Designing a minibinder for a Hymenobacter SUKH-3 domain protein

This site on a SUKH-3 domain containing protein from Hymenobacter poses a problem of mixed chemistry. Its strands expose aromatic and aliphatic side chains beside an arginine, while the neighbouring loops are rich in carboxylates. A binder must cover the oily surface without stranding the charges around it.

Target sequence: MIAFAEDVEQALQEAGWYQGRSTDISQYQEVIEREGLPWNRAVHGFLSEFGGLLLHFVRHDGSLTSAHFHALRALGSDDAFWVPEKYAPRLPQHQLCVVGQAYNNQLLLFMDETGAMYGGFEDFLYLIAATGAEAIQAICLDLKFKEL

Starting binder, 86 residues: MDIEKLKEEFRQEFKEFDLQERLDFYSNLRKEYRKKYPDPFSKKNFNFFVRAVFSKNPSEPFIPNDGVSLKDFLELFKEALKKFRQ

This is the structural model for those sequences.
Amino acid sequence: MIAFAEDVEQALQEAGWYQGRSTDISQYQEVIEREGLPWNRAVHGFLSEFGGLLLHFVRHDGSLTSAHFHALRALGSDDAFWVPEKYAPRLPQHQLCVVGQAYNNQLLLFMDETGAMYGGFEDFLYLIAATGAEAIQAICLDLKFKEL
Amino acid sequence: MDIEKLKEEFRQEFKEFDLQERLDFYSNLRKEYRKKYPDPFSKKNFNFFVRAVFSKNPSEPFIPNDGVSLKDFLELFKEALKKFRQ
């Protein structure tokens, strides 16, 4: 796992993260699998460490925003079922599972079986990073994502 | 007003926005909608209209009971785009 930038680590720790965090995610897995989304090993590892966290951070324009990894809130969003219907056909990987939301719930976060994190907003699709930890850092540092 | 042509024009405008601009515009549009149409279902109605703009298939049925039409929404969207571009 990468070393987080100081500001990113601070936001994570304020949200309740600590190195080696492992939380019970059986409720996330049970509900997501019942709803027909493909739970995968990368999602399992990611949510075990970061599941349920709510991060607050500042964008480059000074505005305050948030990201969270409460997968059941993400599953309940209007866009969650766009993942298999609208985003999956545009991607080579097919085991795509919601994991959270970013930017005050405007961007849907989902992860494929390789651990890559994507963001979805309406018809727009982004590759955020190759791993969940890198994605958290890219989001918190307001980095530019690759539009797909 | 040719609704489908106008929707396509709006989608083309959004191609020029980066993610941050898209998110900021959406947030501002939601605030303007709620200010102009302050009813208890404004969030649901707003979400319906936004989906209608970005959908190439407009067959999803939802008829807001607050008297706002898709045409009314598209005019609000158009004015918001003009202001955002200034």
């Amino acid at each position: 796992m990468i070393a987080f930038a100081e500001d990113v680590e601070q936001a994570l720790q304020e949200a309740g993260w600590y190195q080696g965090r492992s939380t019970d995610i059986s409720q996330y897995q049970e509900v997501i699998e019942r709803e027909g989304l493909p739970w995968n090993r990368a999602v399992h590892g990611f949510l075990s460490e970061f599941g349920g966290l709510l991060l607050h951070f500042v964008r480059h324009d000074g505005s305050l925003t948030s990201a969270h990894f409460h997968a059941l809130r993400a599953l309940g969003s209007d866009d969650a079922f766009w993942v298999p219907e609208k985003y999956a056909p545009r991607l080579p990987q097919h085991q795509l599972c919601v994991v959270g939301q970013a930017y005050n719930n405007q961007l849907l976060l989902f992860m494929d079986e390789t651990g890559a994190m994507y963001g979805g907003f309406e018809d727009f699709l982004y590759l955020i990073a190759a791993t969940g930890a890198e994605a958290i850092q890219a989001i918190c540092l307001d980095l530019k994502f690759k539009e797909l | 007003m040719d609704i489908e042509k106008l929707k396509e024009e709006f989608r083309q405008e959004f191609k020029e926005f980066d993610l941050q601009e898209r998110l900021d515009f959406y947030s501002n549009l939601r605030k303007e909608y709620r200010k102009k149409y302050p009813d208890p279902f404004s969030k649901k109605n707003f979400n319906f209209f936004v989906r209608a703009v970005f959908s190439k298939n407009p067959s999803e049925p939802f008829i807001p009971n607050d008297g706002v039409s898709l045409k009314d929404f598209l005019e609000l969207f158009k004015e918001a785009l003009k202001k955002f571009r200034q």

The starting binder meets the target mainly through its second helix. Each variant is compared with the parent sequence, meaning the best design up to that point. All structures and binding changes here are computed, not measured.

1. Problem: Is the variant with p.Leu23Met and p.Asn47Lys predicted to bind less well than the parent sequence? Solution: No, it binds better in the model, and both mutations are carried forward. In helix 2, Met23 keeps leucine's contacts with target Tyr103, Gln106 and Phe121, including a backbone hydrogen bond to Gln106. In helix 3, Lys47 trades asparagine's hydrogen bond to target Asp78 for salt bridges with Asp79 and Glu122. Binder Tyr26 also gains a hydrogen bond to Glu122. A cation plausibly suits this acidic patch, though neither mutation is tested alone.

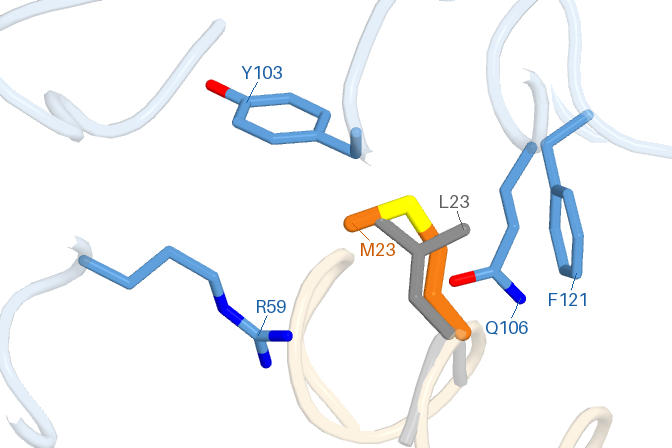
The p.Leu23Met site with target Arg59, Tyr103, Gln106 and Phe121; the old side chain is gray, the new one orange and target residues blue. Here and below, any dashes link polar atoms that lie close in one sampled model; the text follows the consensus of the predictions, so the two can differ.

2. Problem: How does p.Gln20His with p.Ser27Lys stack up against the parent sequence on predicted binding? Solution: Roughly level, so the parent stays. In helix 2, His20 preserves glutamine's hydrogen bond to target Arg59, adds one to Asp142 and touches Tyr103. Lys27, like serine, only grazes target Gln106. Binder Asp24 loses its salt bridge to Arg59, which may offset the additions.

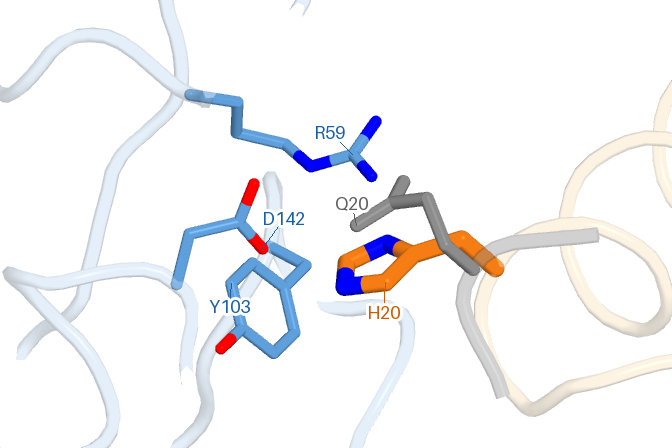
The p.Gln20His site with target Arg59, Tyr103 and Asp142.

3. Problem: Could you tell me whether p.Leu19Ile with p.Phe54Tyr loses or gains predicted affinity? Solution: It loses affinity in the model and is set aside. Ile19 in helix 2 still meets target Leu107, Tyr126 and Phe145, and Tyr54 in helix 3 settles against Asp123 and Phe124. However, binder Phe14 leaves Phe124 and binder Tyr26 leaves Glu122. Local gains may come at their neighbours' expense.

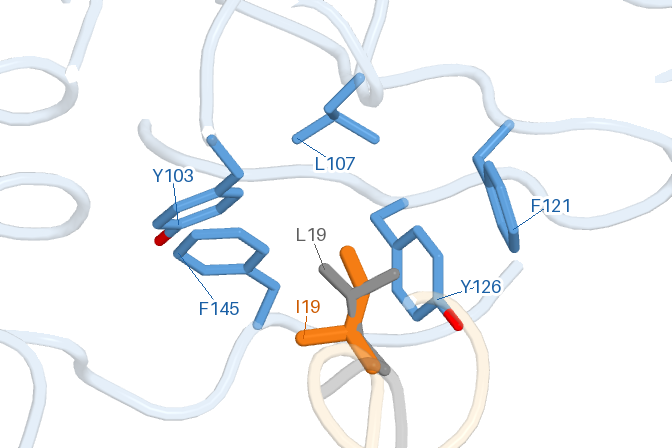
The p.Leu19Ile site with target Tyr103, Leu107, Phe121, Tyr126 and Phe145.

4. Problem: If I may ask, does p.Asp18Asn with p.Arg22Val reduce the binder's modelled hold on the target? Solution: Yes, the predicted hold is greatly reduced, with no reliable binding geometry. Loop residue Asp18 only brushes target Lys144 in the parent. Arg22, in helix 2, lies against target Phe121 and Phe124, hydrogen-bonds to Tyr126 and pairs with Glu147. Valine has neither that reach nor that charge, making it the likelier cause.

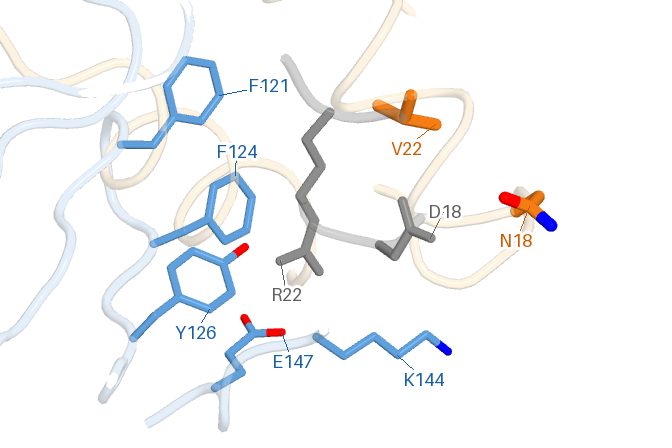
The p.Arg22Val and p.Asp18Asn sites, overlaid on the parent pose, with target Phe121, Phe124, Tyr126, Lys144 and Glu147.

5. Problem: Would you call p.Asp24Ala with p.Arg51Tyr a gain or a loss for predicted binding? Solution: Seemingly a loss, and the parent stays. Ala24 gives up the salt bridge to target Arg59, though it also removes a charge near Asp61. In helix 3, Arg51 rests on target Trp82, whereas Tyr51 merely skims Lys86. A new hydrogen bond from binder Gln20 to Asp142 apparently cannot compensate.

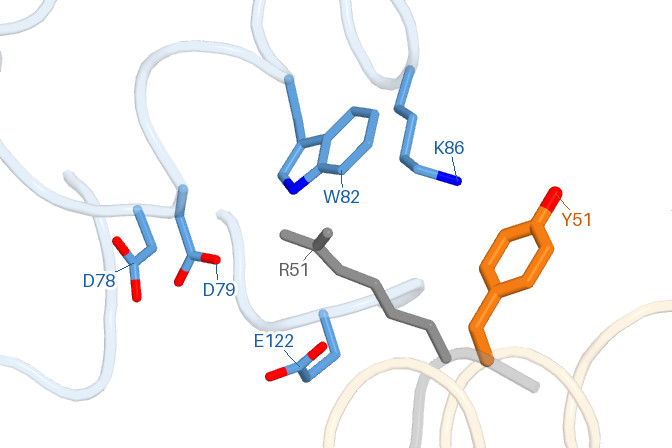
The p.Arg51Tyr site with target Asp78, Asp79, Trp82, Lys86 and Glu122.

6. Problem: If p.Arg22Glu and p.Met23Ala go into the binder, is the modelled complex more or less stable? Solution: Much less stable in the prediction, which finds no trustworthy pose. Glu22 would put a negative charge where arginine pairs with target Glu147. Ala23 is probably too short to cover target Tyr103, Gln106 and Phe121. Either could account for the loss.

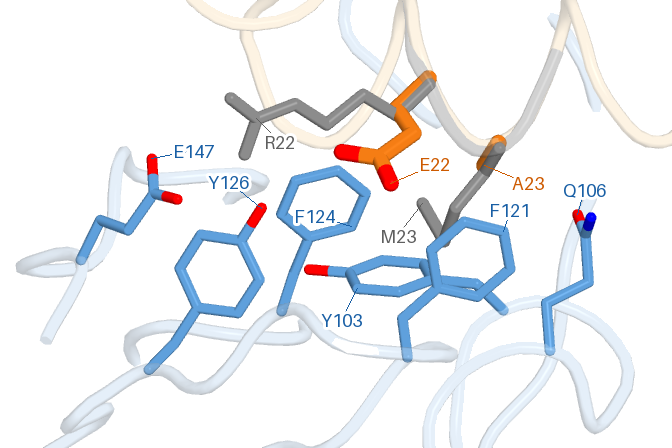
The p.Arg22Glu and p.Met23Ala sites, overlaid on the parent pose, with target Tyr103, Gln106, Phe121, Phe124, Tyr126 and Glu147.

7. Problem: Is the variant with p.Asp18Tyr and p.Gln20Phe predicted to bind less well than the parent sequence? Solution: Yes, far less well, and the model cannot place it with confidence. Phe20 cannot reproduce glutamine's hydrogen bond to target Arg59, and Tyr18 replaces a carboxylate near Lys144 with a bulky ring. This charged edge may prefer polar partners.

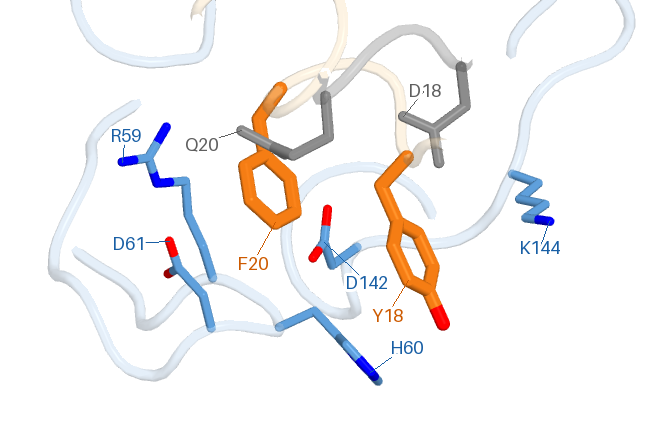
The p.Gln20Phe and p.Asp18Tyr sites with target Arg59, His60, Asp61, Asp142 and Lys144.

8. Problem: How does p.Met23Ile with p.Arg51Phe compare with the parent sequence on predicted binding? Solution: It falls behind and is dropped. Ile23 touches the same target residues as methionine but loses the backbone hydrogen bond to Gln106. Phe51 keeps target Trp82 and adds Lys86, while binder Gln20 reaches Tyr103. Branching at position 23 or the lost charge at 51 may outweigh the extra packing.

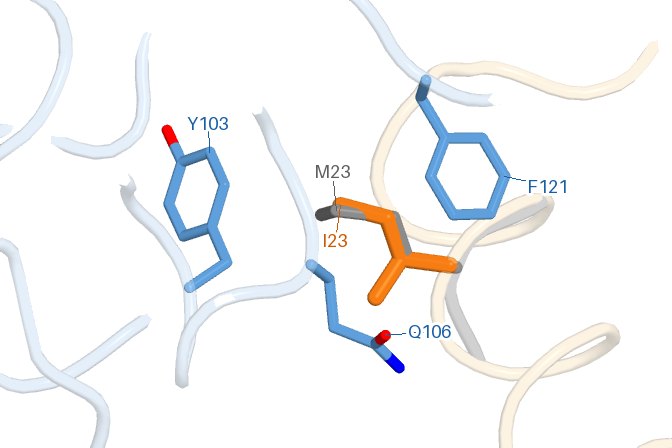
The p.Met23Ile site with target Tyr103, Gln106 and Phe121.

9. Problem: Please tell me, does p.Leu19Phe with p.Arg51Ile lose or gain predicted affinity? Solution: It loses heavily in the model, and its placement becomes uncertain. In the parent, Leu19 nestles among target Leu107, Tyr126 and Phe145, where a rigid ring may be too large. Ile51 also removes the long cationic side chain that lies on target Trp82.

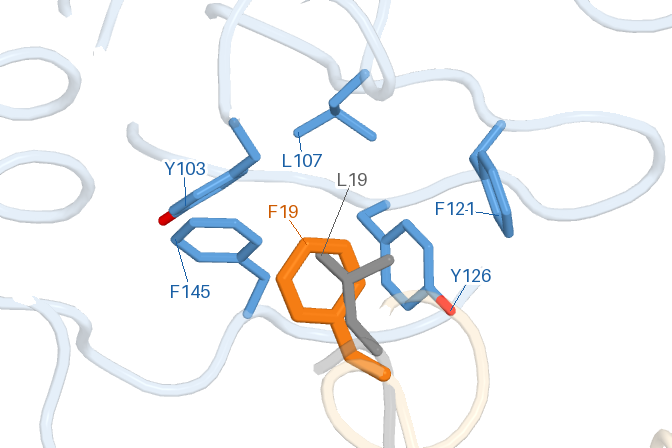
The p.Leu19Phe site with target Tyr103, Leu107, Phe121, Tyr126 and Phe145.

10. Problem: May I ask whether p.Leu19Thr with p.Arg51Tyr reduces the modelled hold on the target? Solution: Yes, the predicted hold weakens sharply, and no dependable pose emerges. Variant 5 also carries Tyr51 yet still docks, so suspicion falls on Thr19. Small and polar, it would probably leave leucine's hydrophobic pocket underfilled.

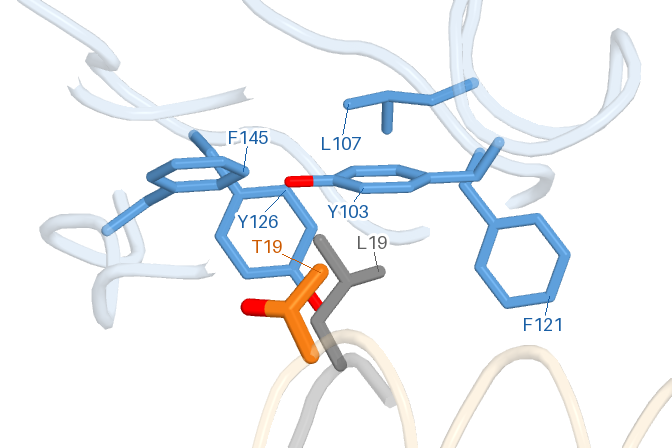
The p.Leu19Thr site with target Tyr103, Leu107, Phe121, Tyr126 and Phe145.

11. Problem: In your view, is p.Leu19Met with p.Arg22Gln a gain or a loss for predicted binding? Solution: Seemingly a loss, so neither is kept. Met19 retains leucine's partners and adds target Tyr103. Gln22 hydrogen-bonds to target Tyr126 and Glu147 but lacks arginine's salt bridge and its contacts with Phe121 and Phe124. Binder Asp18 and Gln20 gain contacts, while Lys47 parts from target Asp79. Hydrogen bonds alone appear a poor substitute for arginine.

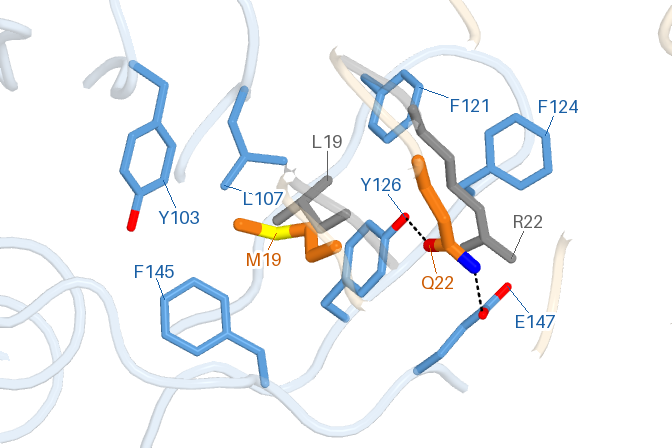
The p.Leu19Met and p.Arg22Gln sites with target Tyr103, Leu107, Phe121, Phe124, Tyr126, Phe145 and Glu147.

12. Problem: If p.Ile3Val, p.Phe14Leu and p.Tyr26Phe go into the binder, is the modelled complex more or less stable? Solution: More stable in the prediction, and all three join the parent sequence. In helix 1, position 3 has no lasting target contact either way, and Leu14 takes over phenylalanine's contact with target Phe124. In helix 2, Phe26 stays on target Phe121 but forfeits tyrosine's contact and hydrogen bond with Glu122. These contacts do not explain the gain.

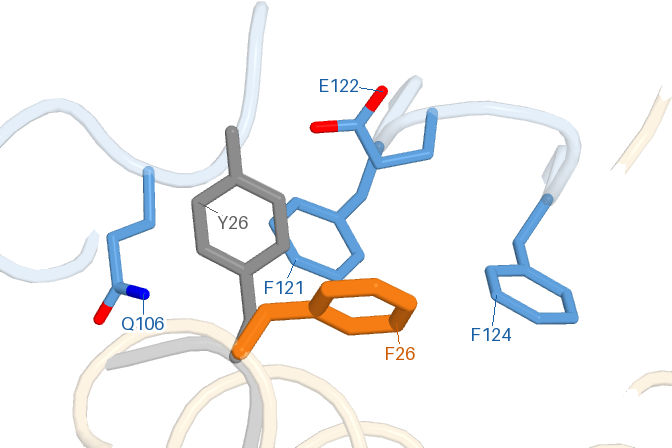
The p.Tyr26Phe site with target Gln106, Phe121, Glu122 and Phe124.

13. Problem: Is the variant with p.Phe17Leu and p.Gln20Asp predicted to bind less well than the parent sequence? Solution: No, it binds better in the model, and both mutations are carried forward. Loop position 17 makes no persistent target contact before or after. Asp20 turns glutamine's hydrogen bond with target Arg59 into a salt bridge, plausibly worth the nearness of Asp142's like charge. Binder Leu19, Arg51 and Phe54 newly touch target Phe121, Phe81 and Glu122, respectively. Meanwhile, binder Met23 loses its backbone hydrogen bond, and Arg51 a salt bridge with target Glu85.

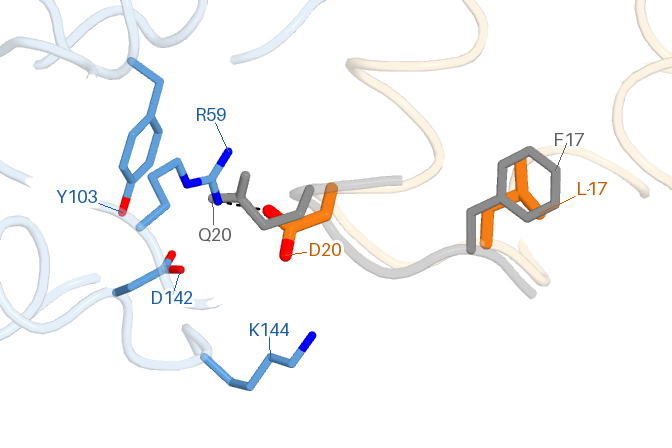
The p.Gln20Asp and p.Phe17Leu sites with target Arg59, Tyr103, Asp142 and Lys144.

14. Problem: How does p.Asp20Glu with p.Phe26Arg stack up against the parent sequence on predicted binding? Solution: Behind it, so the parent stays. Glu20 keeps the salt bridge to target Arg59 and avoids Asp142. Arg26 still touches target Phe121 and pairs with Glu122, but the binder shifts and its Lys47 loses the bridges to Asp79 and Glu122. The two cations may compete for the same acidic patch.

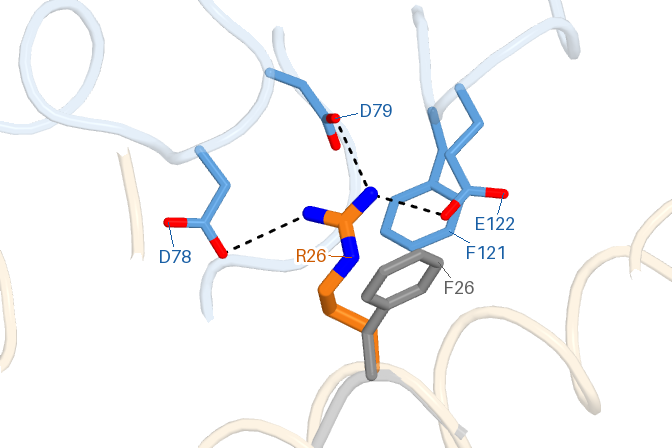
The p.Phe26Arg site, with the parent overlaid on the new pose, and target Asp78, Asp79, Phe121 and Glu122.

15. Problem: Could you tell me whether p.Lys7Arg with p.Ser27Asn loses or gains predicted affinity? Solution: It loses affinity in the model and is set aside. Position 7, in helix 1, has no regular target partner in either form. Asn27 hydrogen-bonds to target Gln106, which serine hardly reaches. Binder Phe54 gains a backbone hydrogen bond to target Lys86 but lifts off Glu122 and Phe124, and that lost packing may matter more.

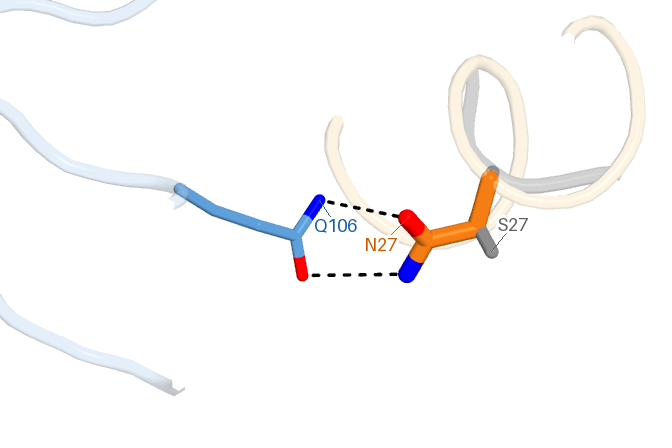
The p.Ser27Asn site with target Gln106.

16. Problem: If I may ask, does p.Asp20Ser with p.Arg22Asp reduce the modelled hold on the target? Solution: Yes, the predicted hold is severely reduced, leaving no credible pose. Ser20 cannot form the salt bridge to target Arg59. Asp22 would bring a like charge toward target Glu147 and is probably too short to cover Phe121 and Phe124.

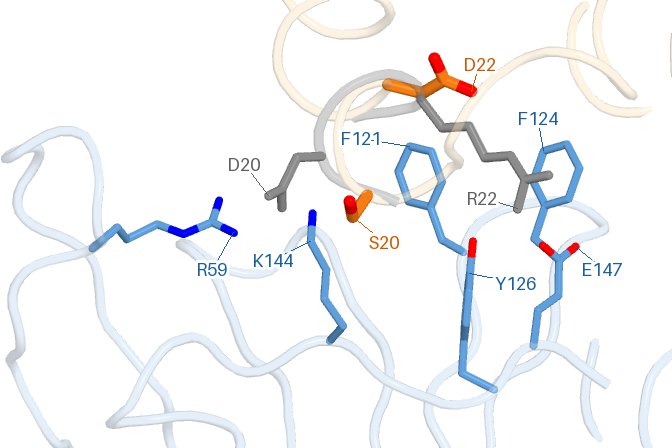
The p.Arg22Asp and p.Asp20Ser sites, overlaid on the parent pose, with target Arg59, Phe121, Phe124, Tyr126, Lys144 and Glu147.

17. Problem: Would you call the variant with p.Leu19Asn, p.Asp20Leu and p.Phe26Ile a gain or a loss for predicted binding? Solution: Seemingly a large loss, with no well-defined complex. Asn19 would put an amide in the hydrophobic pocket, Leu20 offers target Arg59 no charge, and Ile26 removes the ring from target Phe121 and Glu122. Their separate effects cannot be untangled.

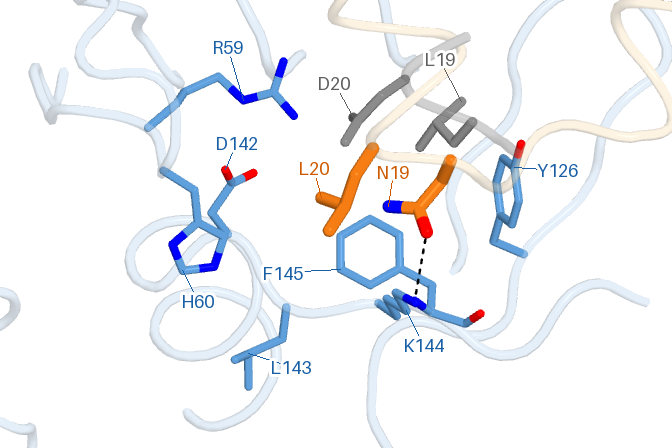
The p.Leu19Asn and p.Asp20Leu sites with target Arg59, His60, Tyr126, Asp142, Lys144 and Phe145.

The best design overall is variant 13, which is predicted to bind far better than the start and has a confidently modelled interface. It carries p.Ile3Val, p.Phe14Leu, p.Phe17Leu, p.Gln20Asp, p.Leu23Met, p.Tyr26Phe and p.Asn47Lys.

Final sequence: MDVEKLKEEFRQELKELDLDERMDFFSNLRKEYRKKYPDPFSKKNFKFFVRAVFSKNPSEPFIPNDGVSLKDFLELFKEALKKFRQ

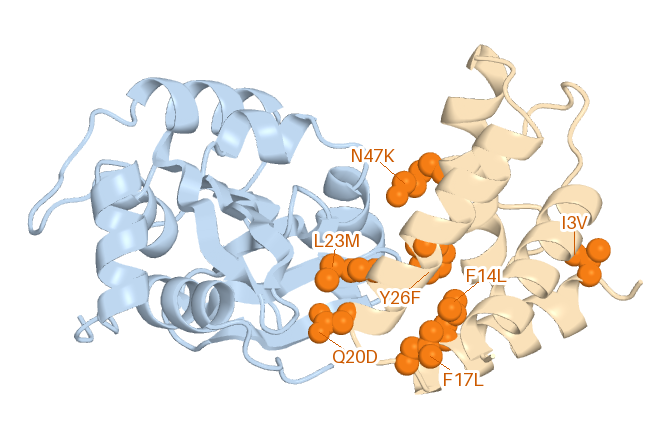
The whole final complex, with the target pale blue, the binder pale orange and side chains that differ from the start as orange spheres.

Because mutations always arrive together, the preferences at single positions are inferences. The predictions favor an interface centred on binder helix 2: leucine at 19 among target Leu107, Phe121, Tyr126 and Phe145, and arginine at 22 spanning Phe121, Phe124, Tyr126 and Glu147. Beside these they favor aspartate at 20 for target Arg59, flexible methionine at 23 for Tyr103, Gln106 and Phe121, and phenylalanine at 26 for Phe121. Binder Leu14 helps cover target Phe124. From helix 3, they favor lysine at 47 facing target Asp79 and Glu122, with Val50, Arg51 and Phe54 covering the surface around Phe81, Trp82, Glu122 and Phe124.

The predictions argue against replacing binder Leu19, Arg22 or Arg51, and especially against short or acidic residues at 22. They also disfavor hydrophobic residues at 20, small or branched ones at 23, and new polar contacts that displace existing packing or salt bridges.